Q: The target is a stress-response A/B barrel domain-containing protein from leotiomyceta, possibly a single domain of it.

Target sequence: MAPITRVTMIKLREEDIDMALKGFETFAKTQTKEGKPYILSMEAGPARGSVRDQGYTFVTKSVFTCVDDQKFYEDKCPAHQEYKTFLKENTSGVSGLISVNFEPSCSFSI

Starting nanobody, numbered sequentially along the chain: QVQLQESGGGLVQPGGSLRLSCAASGTTFKFPARGWYRQAPGKERELVASILSLGSTNYAESVEGRFTISRDNVKNTLYLQMNSLKPEDTAMYYCRDYFDDSWGQGTQVTVSS

Folding the sequences together gives this model.
Amino acid sequence: MAPITRVTMIKLREEDIDMALKGFETFAKTQTKEGKPYILSMEAGPARGSVRDQGYTFVTKSVFTCVDDQKFYEDKCPAHQEYKTFLKENTSGVSGLISVNFEPSCSFSI
Amino acid sequence: QVQLQESGGGLVQPGGSLRLSCAASGTTFKFPARGWYRQAPGKERELVASILSLGSTNYAESVEGRFTISRDNVKNTLYLQMNSLKPEDTAMYYCRDYFDDSWGQGTQVTVSS
């Protein structure tokens, strides 16, 4: 099964980014499927800003072993649902969100 | 910073029961996600059970069906009901608050005949 990478970009106020990071850290510590952690890697951070960022200020990246795990993440993962609720309750709101899933077809590193 | 204090550990025979408590103070959330972990001598600390803010629970395979995590949000107290205890459940048991990444000092559970 090919790994799936998910990138999510979120429009948050600058003052909410630290709280969003703390919530994401809690999410990373609590994510499970059938009693076990299942997300291969999780990263998040503030956007560095550019003329093409379209106002997105916060970015997450998650890697899944397979498409079934990515679907579990979207549909059933309790920690993911907790994180969405956390953002709604502990920030002034999410004014934009884009999520993209893909299988890496090319990978390079130095 | 949240402060956590475990209690309720002790010595029990195989097949017996214990109930652990974890009292919290200084919390920043009304329904914080928390968990119980355990560590036997010479082993890594392992997850036993967790309960998330919205009430979802998760259990290690080795304890599922025997242990129950619960909480009293008025008392800000986390519980672990441990039934059908086995010698391999012998460990120091710790309470964890995930948001603050804080740990209690632990309570010893010893299961021996």

All structures and binding effects here are computed predictions, not measurements.

Does R to E at binder position 96 damage binding?

A: It does; predicted binding suffers badly. R96, in CDR3, lies against the target's K29 despite their like charges. Glutamate looks like a natural partner for that lysine, yet the mutant has no reliable docked position. The binder's D101 already pairs with K29, so a second acid nearby may unsettle the loop.

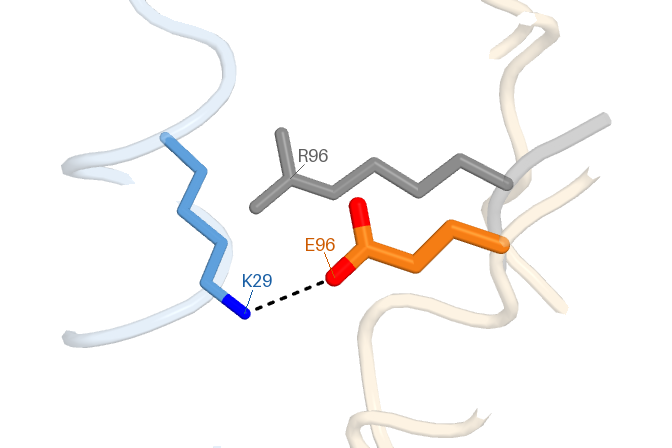
R to E at position 96 beside target K29, with the old side chain gray, the new one orange and target residues blue. The close-ups each come from a single predicted structure, whose polar contacts are dashed; some don't hold up in repeat predictions, and the text doesn't count them.

Q: Is complex formation favoured or disfavoured by Y to W at position 98?

A: Strongly disfavoured, by prediction. The CDR3 tyrosine rests on target K29 and T30, along a helix. With tryptophan, no convincing complex emerges, perhaps because the wider double ring cannot fit the same space.

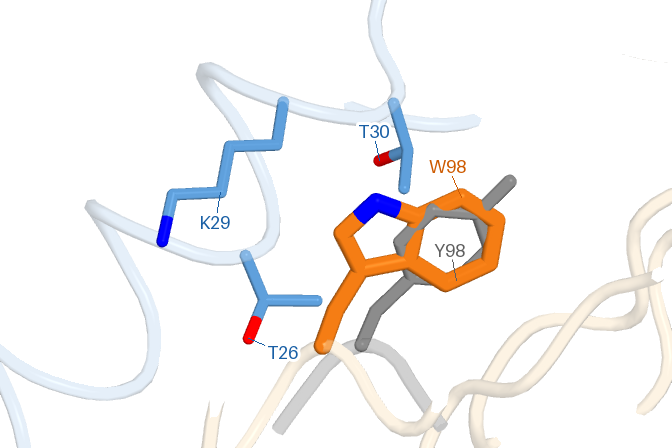
Y to W at position 98, with target T26, K29 and T30.

Q: How would L to Q at position 54 change engagement with the target?

A: It is predicted to strengthen engagement, and this mutant becomes the baseline. The CDR2 residue keeps its backbone hydrogen bond and packing with target E82, but loses contact with T85. Binder S56 also eases off target P78, and binder N58 loses a hydrogen bond to target G35. These losses don't explain the gain, though a polar amide may suit the acidic E82 better than leucine does.

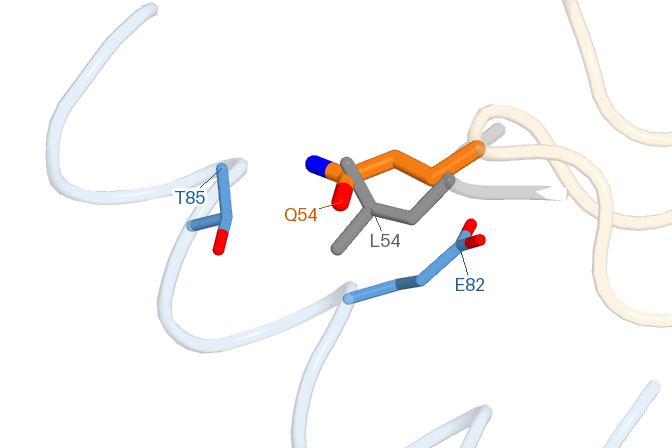
L to Q at position 54, with target E82 and T85.

Q: Does A to P at position 33 harm binding?

A: It doesn't; predicted binding improves, and the proline joins Q54 in the baseline. The CDR1 alanine only grazes target T26 and T30, whereas proline sits against T26. Binder N58 also regains its bond to the target's G35 backbone. The compact ring probably fills a small gap and may stiffen the loop.

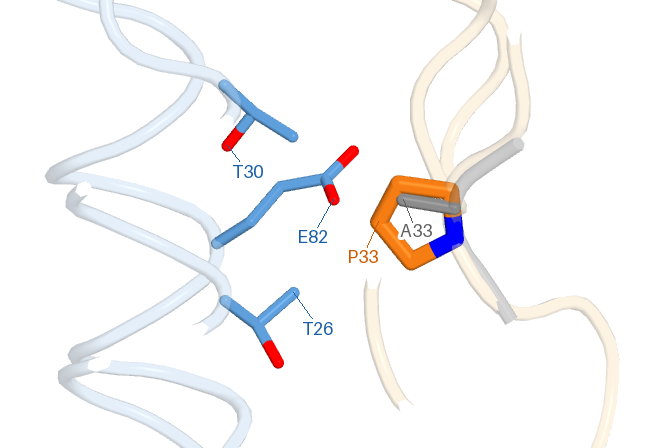
A to P at position 33, with target T26, T30 and E82.

Q: Does R to V at position 96 favour or disfavour the complex?

A: Neither; predicted formation is about the same, so the baseline keeps arginine. Valine makes no lasting target contact, and binder D101 loses its packing against target K29. Removing the like charge may offset those losses. Arginine seems dispensable, which suggests that the earlier trouble comes from introducing glutamate.

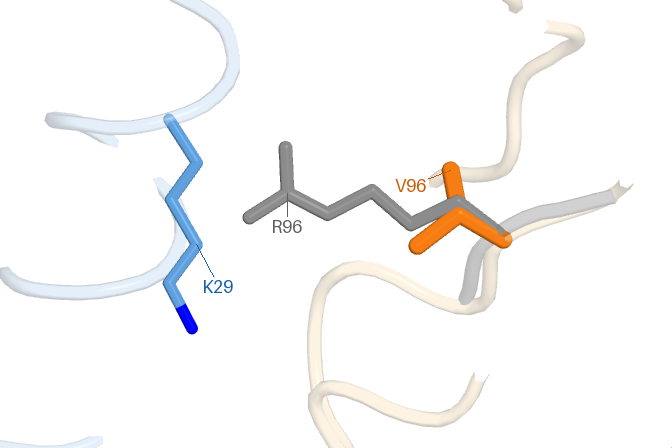
R to V at position 96, with target K29.

Q: What do F to L at position 29 and P to S at position 33 do to engagement?

A: Together they greatly weaken predicted engagement. In CDR1, leucine loses the phenylalanine's contact with target F86, and serine merely brushes target T26 and E82 where proline sits firmly on T26. New contacts from binder Q54 to target T85 and binder F99 to target M19 don't compensate. Either mutation, or both, could be responsible.

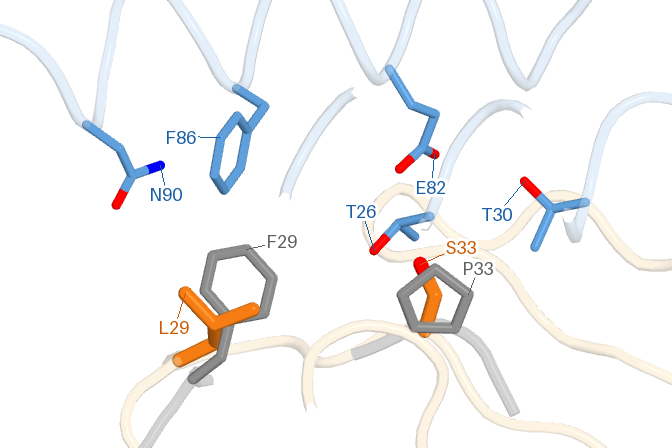
F to L at position 29 and P to S at position 33, with target T26, T30, E82, F86 and N90.

Q: Is binding damaged by S to Y at position 53 with D to Y at position 101?

A: It is, severely, in the prediction, which finds no dependable arrangement for the pair. In the baseline, S53 of CDR2 hydrogen bonds to target E82 through both backbone and side chain, while D101 of CDR3 forms a salt bridge with target K29. Tyrosine adds bulk at both sites and removes the charge at 101, but the two effects can't be separated here.

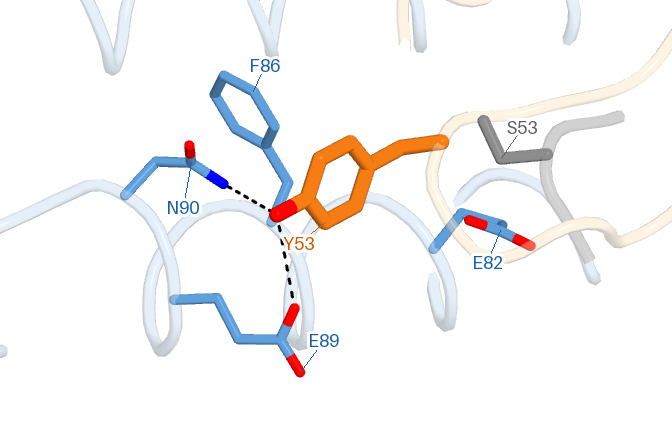
S to Y at position 53, with target E82, F86, E89 and N90.

Q: Is the complex favoured by S to G at position 56 with D to H at position 101?

A: It is predicted to be heavily disfavoured, with no well-defined binding position. S56 hardly reaches target P78, although glycine could loosen CDR2. Histidine cannot reproduce aspartate's salt bridge to target K29. Both mutants lacking D101 fare badly, which points to that charge, but each carries a second mutation.

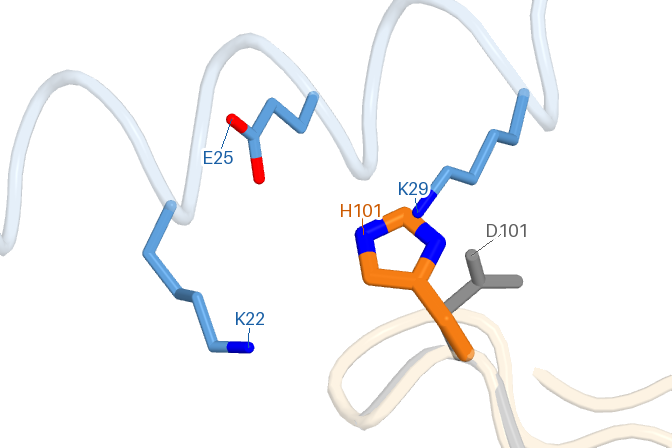
D to H at position 101, laid onto the earlier design's pose, with target K22, E25 and K29.

Q: How does L to A at position 52 affect engagement?

A: It weakens predicted engagement sharply, leaving the docking uncertain. This CDR2 leucine nestles among target T30, P78, A79 and E82, bridging two helical stretches. Alanine is probably too short to fill that hollow.

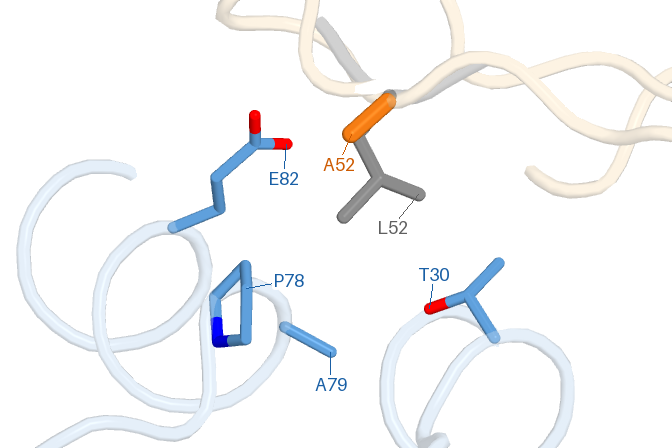
L to A at position 52, laid onto the earlier design's pose, with target T30, P78, A79 and E82.

Q: Does L to Y at position 52, with Y to N at position 59, impair binding?

A: It does; predicted binding falls steeply. Tyrosine at 52 keeps leucine's neighbours and adds hydrogen bonds to the target's T30 backbone and T32. Position 59 only skims target G35 with either residue. However, binder N58 loses its packing on target T32, and binder R96 on target K29. The larger ring may shift the binder, though the mutation at 59 could also contribute.

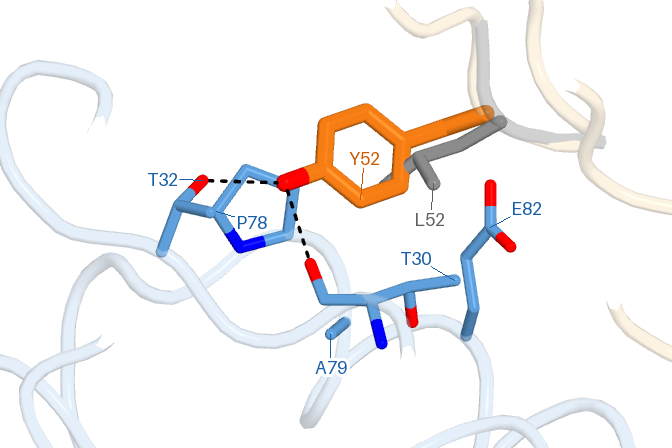
L to Y at position 52, with target T30, T32, P78, A79 and E82.

Q: Is complex formation helped or hindered by F to Y at position 29?

A: Neither; it is predicted to be essentially unaffected, and phenylalanine stays. The ring still meets target F86, and the hydroxyl adds a hydrogen bond to target N90, while binder R96 slips off target K29. The new bond may simply replace one to water.

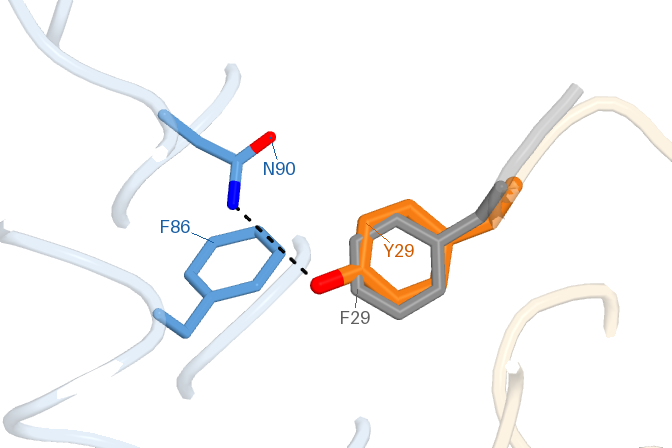
F to Y at position 29, with target F86 and N90.

Q: How would P to L at position 33 alter engagement?

A: It is expected to weaken engagement greatly. Proline fits against target T26, but leucine yields no trustworthy complex. Since alanine is also accommodated here, the gap probably has room only for a small side chain.

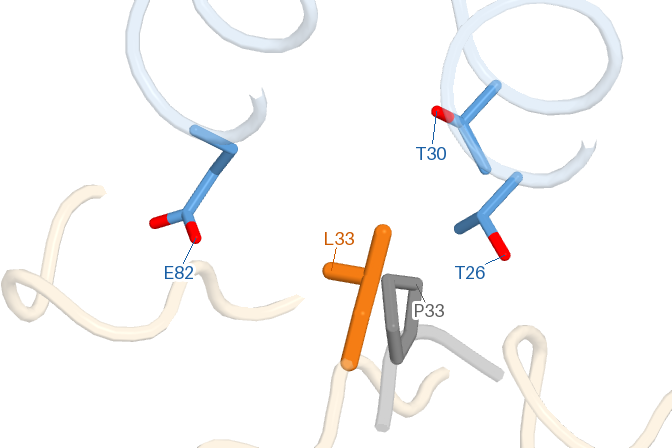
P to L at position 33, with target T26, T30 and E82.

Q: Does S to Y at position 53, on its own, damage binding?

A: It does; predicted binding suffers, though less than when position 101 changes too. Tyrosine keeps the backbone bond to target E82 but trades serine's side-chain bond for bonds to target E89 and N90. Binder Q54 gains contact with target T85 and binder S56 bonds to E82, while binder N58 loses its hold on target G35. CDR2 seems to shift to accommodate the ring, at a net cost.

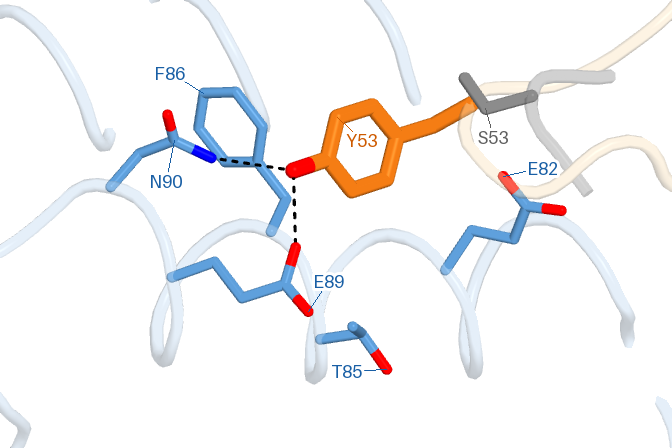
S to Y at position 53, with target E82, T85, F86, E89 and N90.

Q: Does N to W at position 58 favour the complex?

A: No, the prediction strongly disfavours it. The CDR2 asparagine lies against T32 and G35 in a target loop and hydrogen bonds to the G35 backbone. Tryptophan retains only the packing on G35, and binder R96 loses its packing on target K29. This loop seems to prefer a small polar partner.

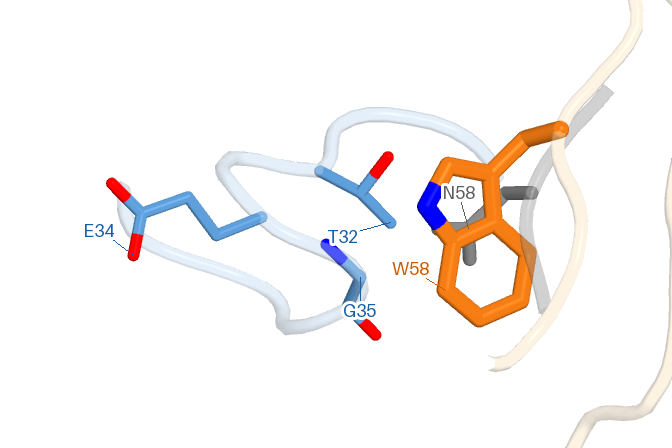
N to W at position 58, with target T32, E34 and G35.

Q: How do N to S at position 58 and F to W at position 99 change engagement?

A: They strengthen predicted engagement, and both enter the baseline. Serine gives up asparagine's contacts with target G35 but hydrogen bonds to target T32. In CDR3, tryptophan keeps phenylalanine's backbone bond to target K22 and its packing on K22 and F86, and also reaches target M19 and T26. Wider coverage of this helical surface is a plausible benefit, but neither mutation is tested alone.

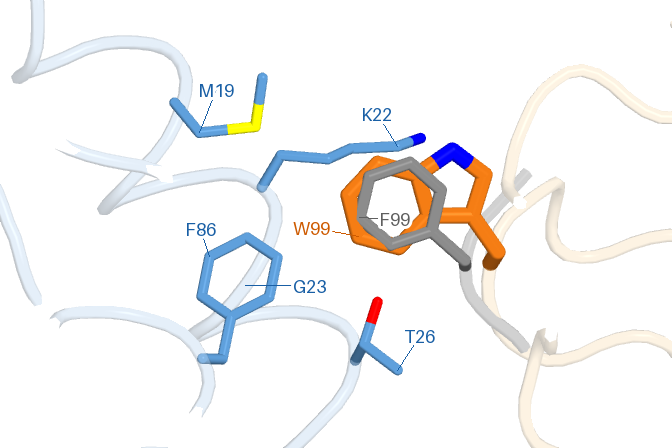
F to W at position 99, with target M19, K22, G23, T26 and F86.

Q: Does L to H at position 52 hurt binding?

A: It does; predicted binding drops a long way, and the binder finds no secure placement. Leucine's fit among target T30, P78, A79 and E82 seems to need both its shape and its nonpolar character, which a flat, polar histidine lacks.

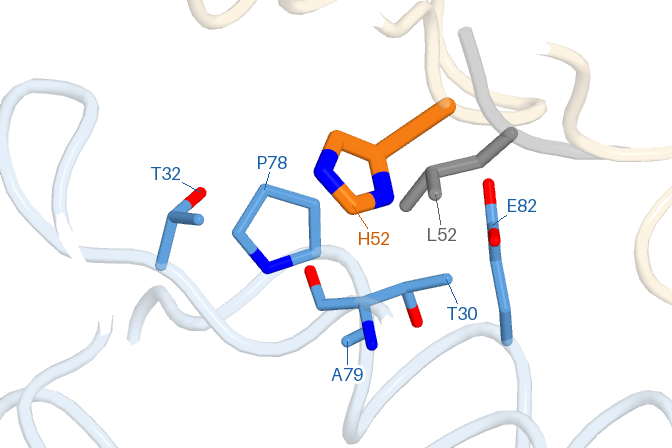
L to H at position 52, with target T30, T32, P78, A79 and E82.

Q: Is complex formation favoured or disfavoured by F to I at position 29 with S to T at position 56?

A: Neither; predicted formation changes little, and the baseline stands. Isoleucine loses the contact with target F86, while threonine settles against target P78, which serine scarcely reaches. The effects may cancel, or both may be small. Losing the F86 contact is thus not always costly, which casts some suspicion on serine at 33 in the earlier CDR1 double mutant.

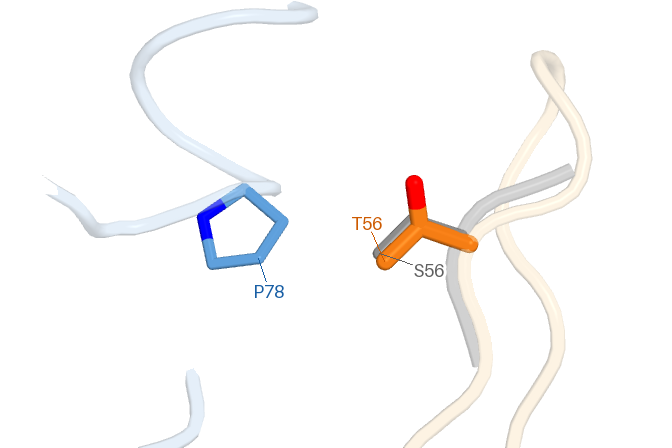
S to T at position 56, with target P78.

Q: Which design comes out best overall?

A: The one carrying A to P at position 33, L to Q at position 54, N to S at position 58 and F to W at position 99. Its modelled interface is confident, and it is predicted to bind far better than the starting nanobody.

Final sequence: QVQLQESGGGLVQPGGSLRLSCAASGTTFKFPPRGWYRQAPGKERELVASILSQGSTSYAESVEGRFTISRDNVKNTLYLQMNSLKPEDTAMYYCRDYWDDSWGQGTQVTVSS

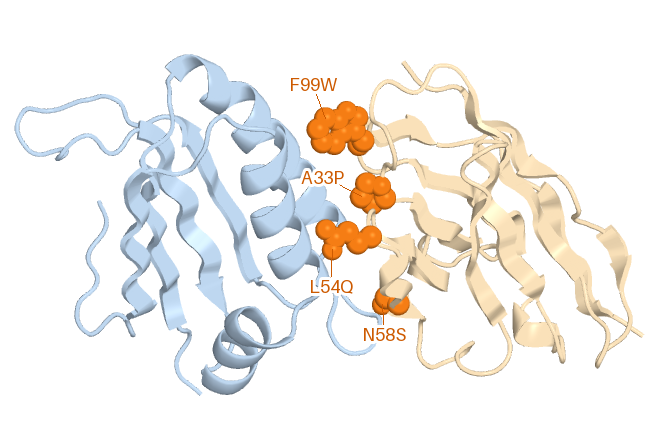
The whole final complex, with the target pale blue, the binder pale orange and side chains that differ from the start as orange spheres.

Q: What does this target want from a binder?

A: The predictions favour a close fit across its helices. In CDR2, that means leucine at 52 between target T30, P78, A79 and E82, a small serine at 53 and glutamine at 54 with their backbones bonded to E82, and a small polar residue at 58 by target T32. In CDR1, they favour a compact proline at 33 against target T26, while position 29 is more forgiving.

In CDR3, they favour tyrosine at 98 on target K29 and T30, and a large aromatic at 99 across target M19, K22, T26 and F86, though tryptophan's benefit appears only alongside S58. Aspartate at 101 is probably worth keeping for its salt bridge to K29.

They argue against glutamate at 96, shrinking 52 or making it polar, and extra bulk at 33, 53, 58 or 98. Added hydrogen bonds alone do not ensure better predicted binding.